# A nanobody against a Pseudomonas borbori conjugative element protein

The target was a PFL_4695 family integrating conjugative element protein from Pseudomonas borbori, possibly a single domain of it.

Target sequence: MLPVSSALLSPGNIAPRALNMPGLRPFFLLGGDPRSLSWLRENAARLRAMGAVGLAVEVADSEALSRIRATAPDLVIVPVNGDDIAARLRISHYPVLVTATRLDQ

Starting nanobody (VHH) sequence: DVQLVESGGGLVQPGGSLRLSCAASGRTFSILLMGWFRQAPGKAREFVVAIFWDGTTYDAVSLEGRFTISRDNAKNTVYLQINSLRPEDTAVYYCASLTREGLLGYLLGGPYGYWGQGTLVTVSS

This is the structural model for those sequences.
Amino acid sequence: MLPVSSALLSPGNIAPRALNMPGLRPFFLLGGDPRSLSWLRENAARLRAMGAVGLAVEVADSEALSRIRATAPDLVIVPVNGDDIAARLRISHYPVLVTATRLDQ
Amino acid sequence: DVQLVESGGGLVQPGGSLRLSCAASGRTFSILLMGWFRQAPGKAREFVVAIFWDGTTYDAVSLEGRFTISRDNAKNTVYLQINSLRPEDTAVYYCASLTREGLLGYLLGGPYGYWGQGTLVTVSS
């Protein structure tokens, strides 16, 4: 359902951080902003290789969602409010990749 | 809650085709995607194919495009078309759904939230 907005998240920098969450499936957060799209282009192969699921956490309309998906058409990207995940993992910015052992950009 | 009921399994000869159905009921408005998994005797359950609420599909590369998912929005039903059946396709085929509410649990290592009972496909001459 669109639009999707996430009050706790905004585009920005995140310092890399170790995690210890065995069983966590790789996922990434992004929006439709230029930083997110550039990051997605640069990381698409890495994200595909690990089977990471994308969460589009700030998406104004279906056109914006289409632009995000077109940037990496082989990736699964789902529009979803990211606030619960942000609170759980203490994240305030996107883009970000989360794996069982680390969180970084 | 979401309930899933599979149908269409049975005995087919090698080279044949089969169409499985999965009817969803209950809180279907929260479903993000539906997918098919299979479990051969003595093997782990494996992903086959999934379809998103917007019609976008994702399939296991190793299955060489022999498995096609589609949906009928009016009936809240997804279908799995299996072509060029081989004896190694013999398995119980399960329908599963992932809801918006179940997404975080899935990402933290849980299963898809809702599963059907499975339907057996046997490929034998």

The site spanned target strands, helices and loops. The binder's CDR2 began with F52 against target V76 and V78, Y58 against V76, and D54 in a salt bridge with R69. Its CDR3 placed leucines on target F27, L55, V80 and I85 and hydrogen-bonded to R25. Numbering runs sequentially along each chain, without an antibody scheme.

Nothing was tested in the laboratory: all structures and effects on binding came from a model. Each round mutated the current lead and was compared with it.

## CDR2, CDR3 and the target's R25 loop

Round 1 introduced F52I+L104Q+G109W, and predicted affinity decreased sharply. Binder F52 had rested on target V76 and V78, L104 on I85, and G109 had skirted G23 through R25. The variant had no reliable binding pose. A lost aromatic ring, a polar amide on a greasy surface and a bulky replacement for glycine were all plausible causes.

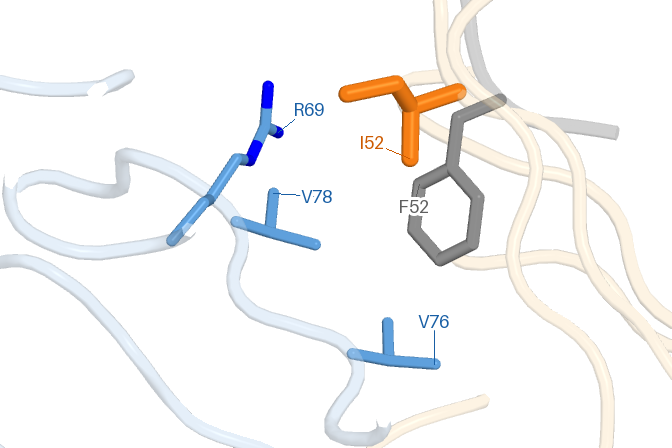
F52I near target R69, V76 and V78, with the old side chain gray, the new one orange and target residues blue. The close-ups each come from a single predicted structure, whose polar contacts are dashed; the description keeps to bonds found in a majority of the models.

Round 2 tested Y106F in CDR3, leaving predicted affinity essentially unchanged. Both rings lay against target R25, and the hydrogen bond to that arginine survived because it used the binder's backbone. The hydroxyl seemed dispensable here, and the starting design remained the lead.

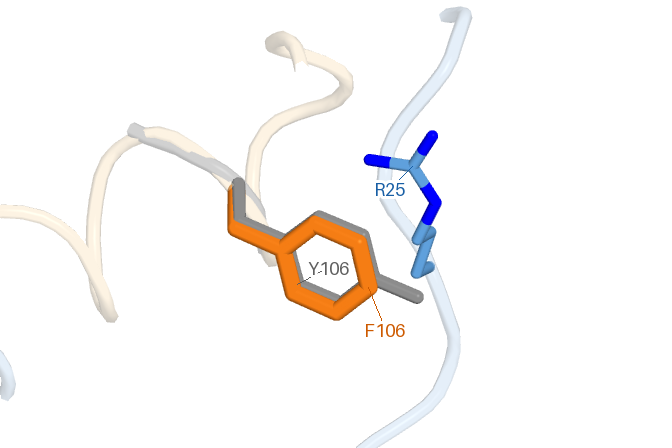
Y106F beside target R25.

With Y58S+Y106H+G110S in round 3, predicted affinity decreased steeply. Binder Y58 had covered target V76, while Y106 and G110 had hydrogen-bonded to R25 through their backbones. No dependable pose emerged, so the effects of the two smaller side chains and the lost glycine could not be separated.

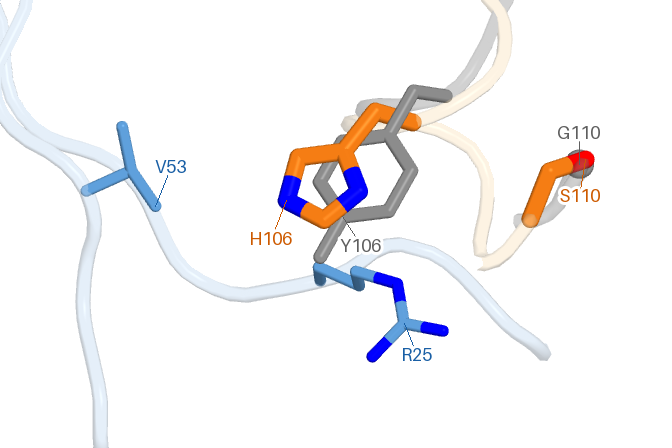
Y106H+G110S with target R25 and V53.

Round 4 paired L32E+L108H and brought a large decrease in predicted affinity. Binder L32, in CDR1, had only grazed target V78, and L108 had brushed M21, G23, L24 and R88. The model could not place the variant confidently, suggesting that even lightly engaged positions may tolerate polar groups poorly beside a hydrophobic surface.

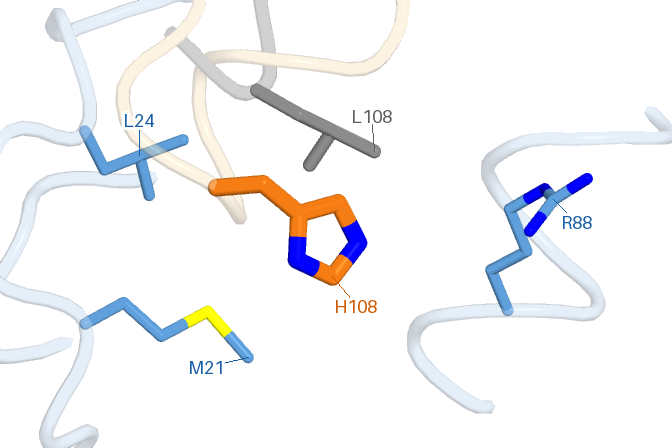
L108H among target M21, L24 and R88.

## The patch around target F27 and L55

Round 5 made the single mutation L107S, and predicted affinity decreased greatly. This CDR3 leucine had packed against target F27 and L55 while forming a backbone-to-backbone hydrogen bond with R25. Serine could in principle keep that bond, so the loss of a credible pose pointed to the missing hydrophobic side chain.

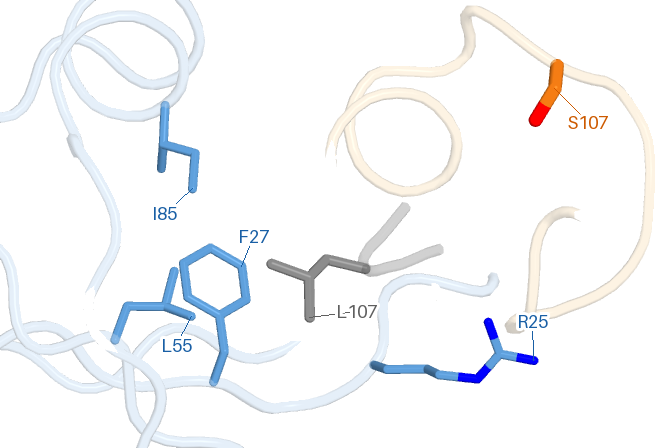
L107S laid onto the earlier pose, with target R25, F27, L55 and I85.

In round 6, W53Y+L107F+G113D increased predicted affinity and became the current lead. Binder F107 kept the backbone bond and the contacts with target F27 and L55, adding packing against R25 and V53. In CDR2, Y53 settled against target M1 and P79, where tryptophan had scarcely reached P79. Binder L104 also gained target R88, while position 113 made no lasting contact in either form. Fuller packing was a likely explanation, though no one mutation could be credited.

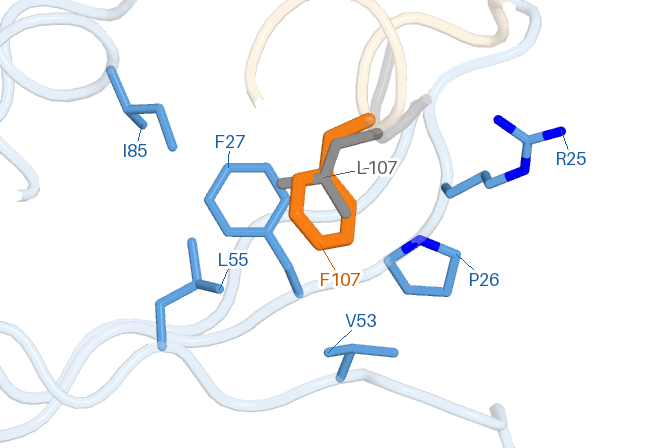
L107F with target R25, F27, V53 and L55.

F107S followed in round 7, with a severe decrease in predicted affinity. Removing the ring that spanned target R25, F27, V53 and L55 left no convincing pose. Serine had now produced this result in two backgrounds, marking binder position 107 as a probable hydrophobic anchor.

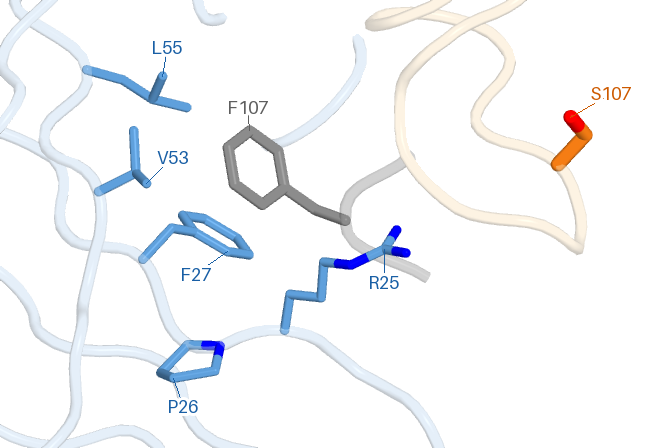
F107S superimposed on the earlier pose, with target R25, F27, V53 and L55.

Predicted affinity decreased markedly in round 8, which tested L103R. This CDR3 leucine had sat on target L55 and V80, and the arginine variant could not be docked with confidence. A charged group probably could not recover the cost of shedding water against those nonpolar residues.

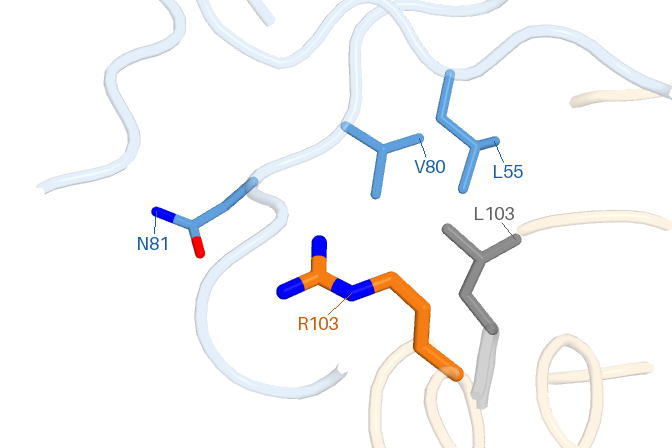
L103R beside target L55, V80 and N81.

## The flanks of the site

Round 9 combined S30G+D54G+L108E, and predicted affinity decreased by a wide margin. Binder S30, in CDR1, had no persistent contact, but D54 had supplied the salt bridge to target R69, and L108 had lain near M21 and L24. No trustworthy pose remained. Either removing the bridge or putting an acid by those hydrophobic residues might have sufficed.

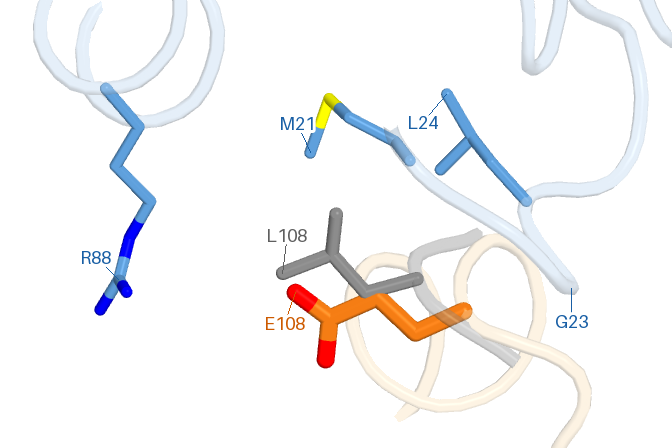
L108E near target M21, G23, L24 and R88.

Round 10 brought Y58V+Y106F+G110K, which increased predicted affinity and took over as lead. The pose shifted, and all three positions lost contact: binder V58 only skimmed target V76, F106 skimmed R25, and the backbone bonds from 106 and 110 to R25 disappeared. Binder L104 also left target I85.

In exchange, binder T56 hydrogen-bonded to target R69, D54 packed against P79, and Y53 traded packing on P79 for a hydrogen bond to its backbone. The benefit may therefore have come from reseating CDR2.

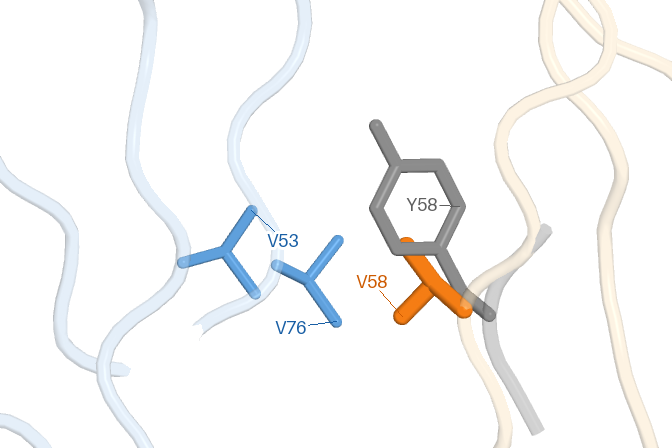
Y58V with target V53 and V76, the old binder laid onto the new pose.

Round 11 added G102S+G105L in CDR3; predicted affinity increased again, and both were carried forward. Binder S102 just reached target D84, and L105 made no consistent contact. Elsewhere, binder L32 gained packing on target V80, Y53 on P79 and L103 on L55, while D54 lost it on P79. Replacing two flexible glycines may have steadied the loop.

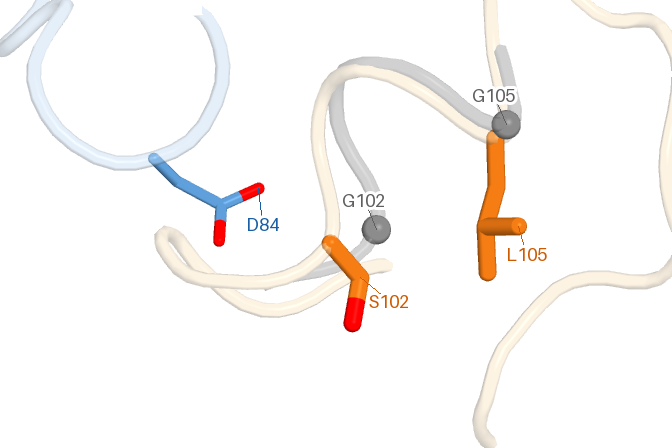
G102S+G105L with target D84.

## The hydrophobic surface and its aromatic partners

L32V+L104I+F107E, in round 12, decreased predicted affinity drastically. Binder L32 had contacted target V80, and L104 had contacted F27, R88 and L89. The variant lacked a reliable pose. Given the serine results, a carboxylate replacing the binder's F107 over target F27 and L55 was the chief suspect, though the other changes may have contributed.

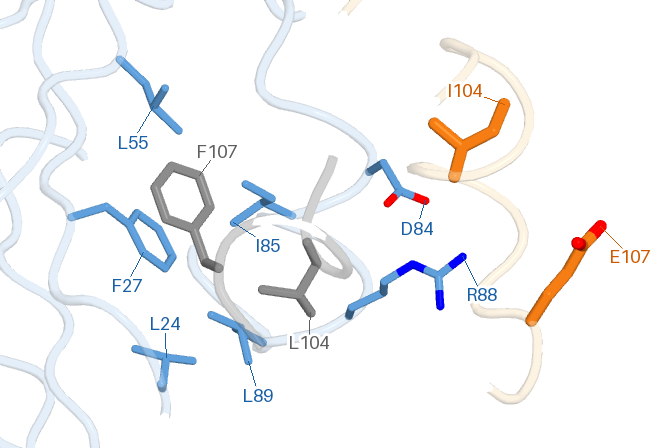
F107E+L104I laid onto the earlier pose, with target F27, L55, R88 and L89.

Round 13 tried F52Y+F106I, and predicted affinity showed a large decrease. Binder F52 had packed on target V78, and F106 in this lead lay against R25. With no settled pose, it was unclear whether the added hydroxyl or the loss of a flat ring beside arginine mattered more.

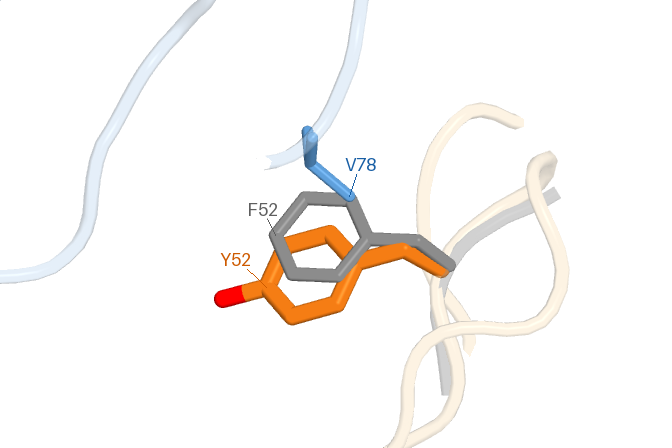
F52Y overlaid on the earlier pose, beside target V78.

In round 14, L32I+Y53W+L108F decreased predicted affinity substantially. Binder F108 extended leucine's contact with target L24 to M21, F27, R88 and L89, and smaller gains appeared elsewhere. However, binder I32 left target V80, and W53 kept its packing but lost tyrosine's hydrogen bonds to the M1 and P79 backbones. Binder L103 also lost target L55 and I85, and L104 lost F27. The larger ring may have displaced its neighbours from useful positions.

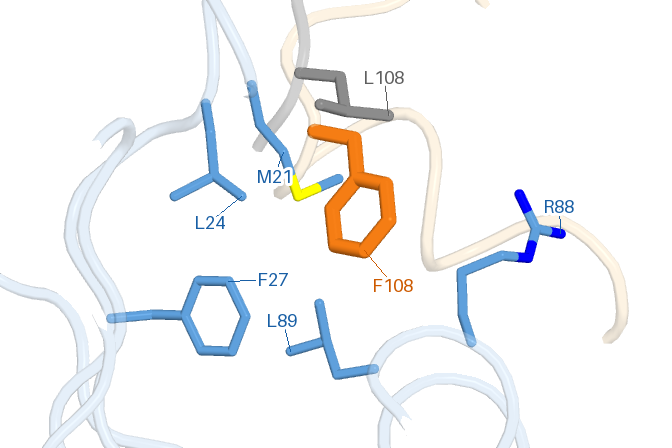
L108F among target M21, L24, F27, R88 and L89.

Round 15 joined F52Y+Y53W, again with a steep decrease in predicted affinity. These CDR2 mutations put a hydroxyl on the ring facing target V78 and removed one from the residue bonding to M1 and P79. No confident placement resulted. Each mutation had now appeared in two unfavorable combinations, although neither was tested alone.

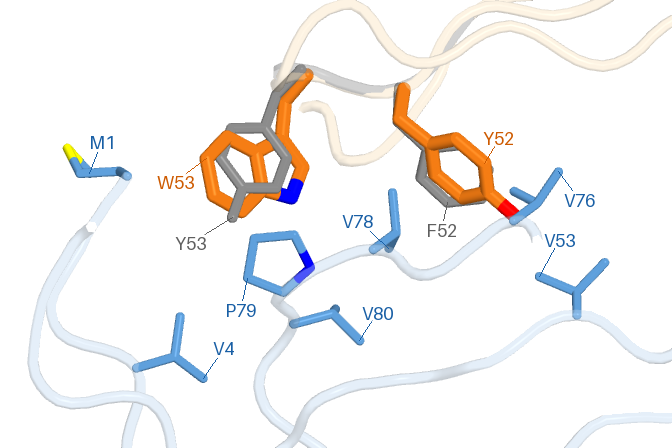
F52Y+Y53W laid onto the earlier pose, with target M1, V76, V78 and P79.

## The CDR3 rim and the target's helices

Round 16 restored the original glycine with K110G, and predicted affinity increased, making this the current lead. Neither residue held a steady target contact, so contacts did not explain the gain. The lysine had apparently been carried along by its companion mutations in round 10.

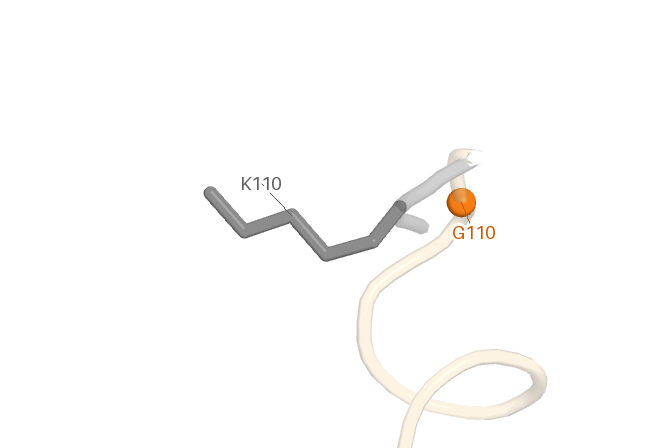
K110G, with no target residue close enough to be drawn.

For V58L+L104I in round 17, predicted affinity decreased, though less severely than in the earlier setbacks. Binder L58 packed on target V53, which valine had only brushed. Binder I104 retained target F27 and R88 but exchanged L89 for I85. Isoleucine branches closer to the backbone and may have fitted less well, but the extra length at 58 could also have been responsible.

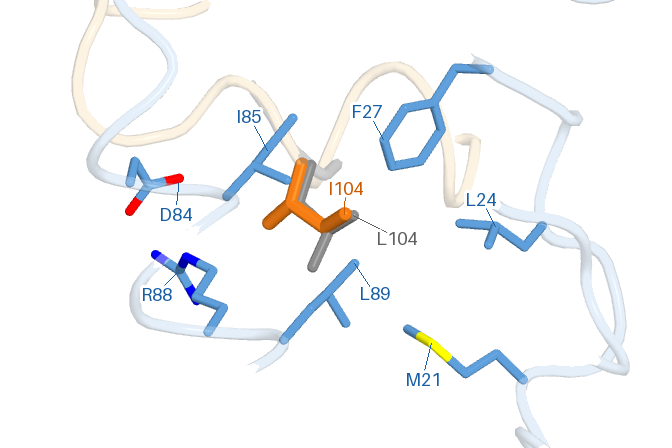
L104I with target F27, I85, R88 and L89.

Round 18 made T56G+E101I, and predicted affinity decreased heavily. Binder T56 had hydrogen-bonded to target R69 and packed on V78, whereas glycine merely grazed V76. In CDR3, E101's backbone bond to target R88 gave way to a faint contact between I101 and D84. Binder L32 and L104 lost packing too. New contacts from binder F47, F52 and F106 apparently could not offset these losses.

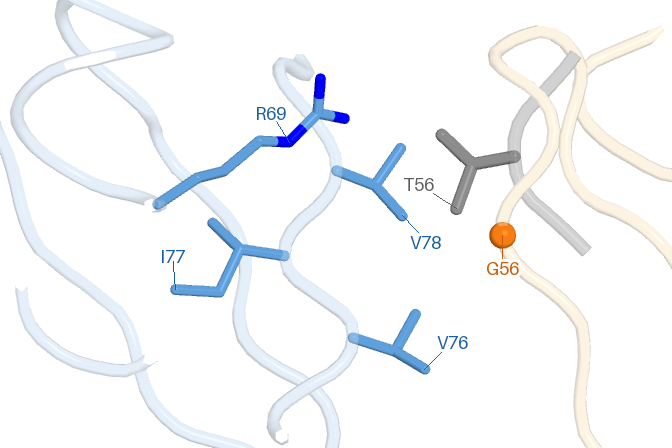
T56G near target R69, V76, I77 and V78.

Round 19 tested F29S+L105G+F106Y, giving a large decrease in predicted affinity. Binder Y106 regained the backbone bond and packing with target R25, while positions 29 (CDR1) and 105 had no stable target contact before or after. Contacts thus did not account for the result. The two smaller residues may have weakened support within the binder's loops.

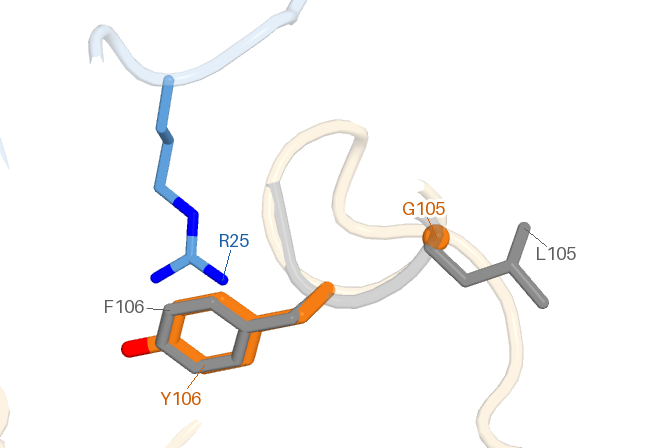
F106Y+L105G with target R25.

## What the target wants from a binder

The best design was the lead from round 16, carrying W53Y+Y58V+G102S+G105L+Y106F+L107F+G113D. Its modelled interface was confident, and its predicted affinity was far above that of the start.

Final nanobody sequence: DVQLVESGGGLVQPGGSLRLSCAASGRTFSILLMGWFRQAPGKAREFVVAIFYDGTTVDAVSLEGRFTISRDNAKNTVYLQINSLRPEDTAVYYCASLTRESLLLFFLGGPYDYWGQGTLVTVSS

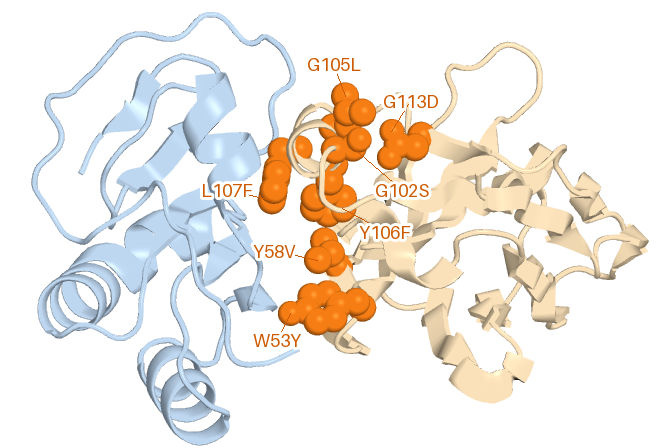
The final complex, with the target pale blue, the binder pale orange and side chains that differ from the start as orange spheres.

The predictions favored a hydrophobic CDR3 face. Binder position 107 called for a large nonpolar side chain, with phenylalanine covering target L24, R25, F27, V53 and L55 while its backbone bonded to R25. Leucines completed the face: binder L103 on target L55, V80 and I85, L104 on F27, R88 and L89, and L108 on L24. From CDR1, L32 covered target V80.

Around that core, the favored design combined packing with specific polar contacts. Binder F52 rested on target V78, Y53 bonded to the M1 and P79 backbones, D54 and T56 engaged R69, and E101's backbone bonded to R88. Glycine was preferred to lysine at binder position 110.

The clearest changes to avoid were serine at binder position 107 and arginine at 103. Evidence from combined mutations also argued against polar residues at 32, 104 and 108, altering F52 or Y53, and reducing 54, 56 or 105 to glycine. Added contacts alone were a poor guide, since the predictions favored designs that kept the hydrophobic core and its flanking hydrogen bonds together.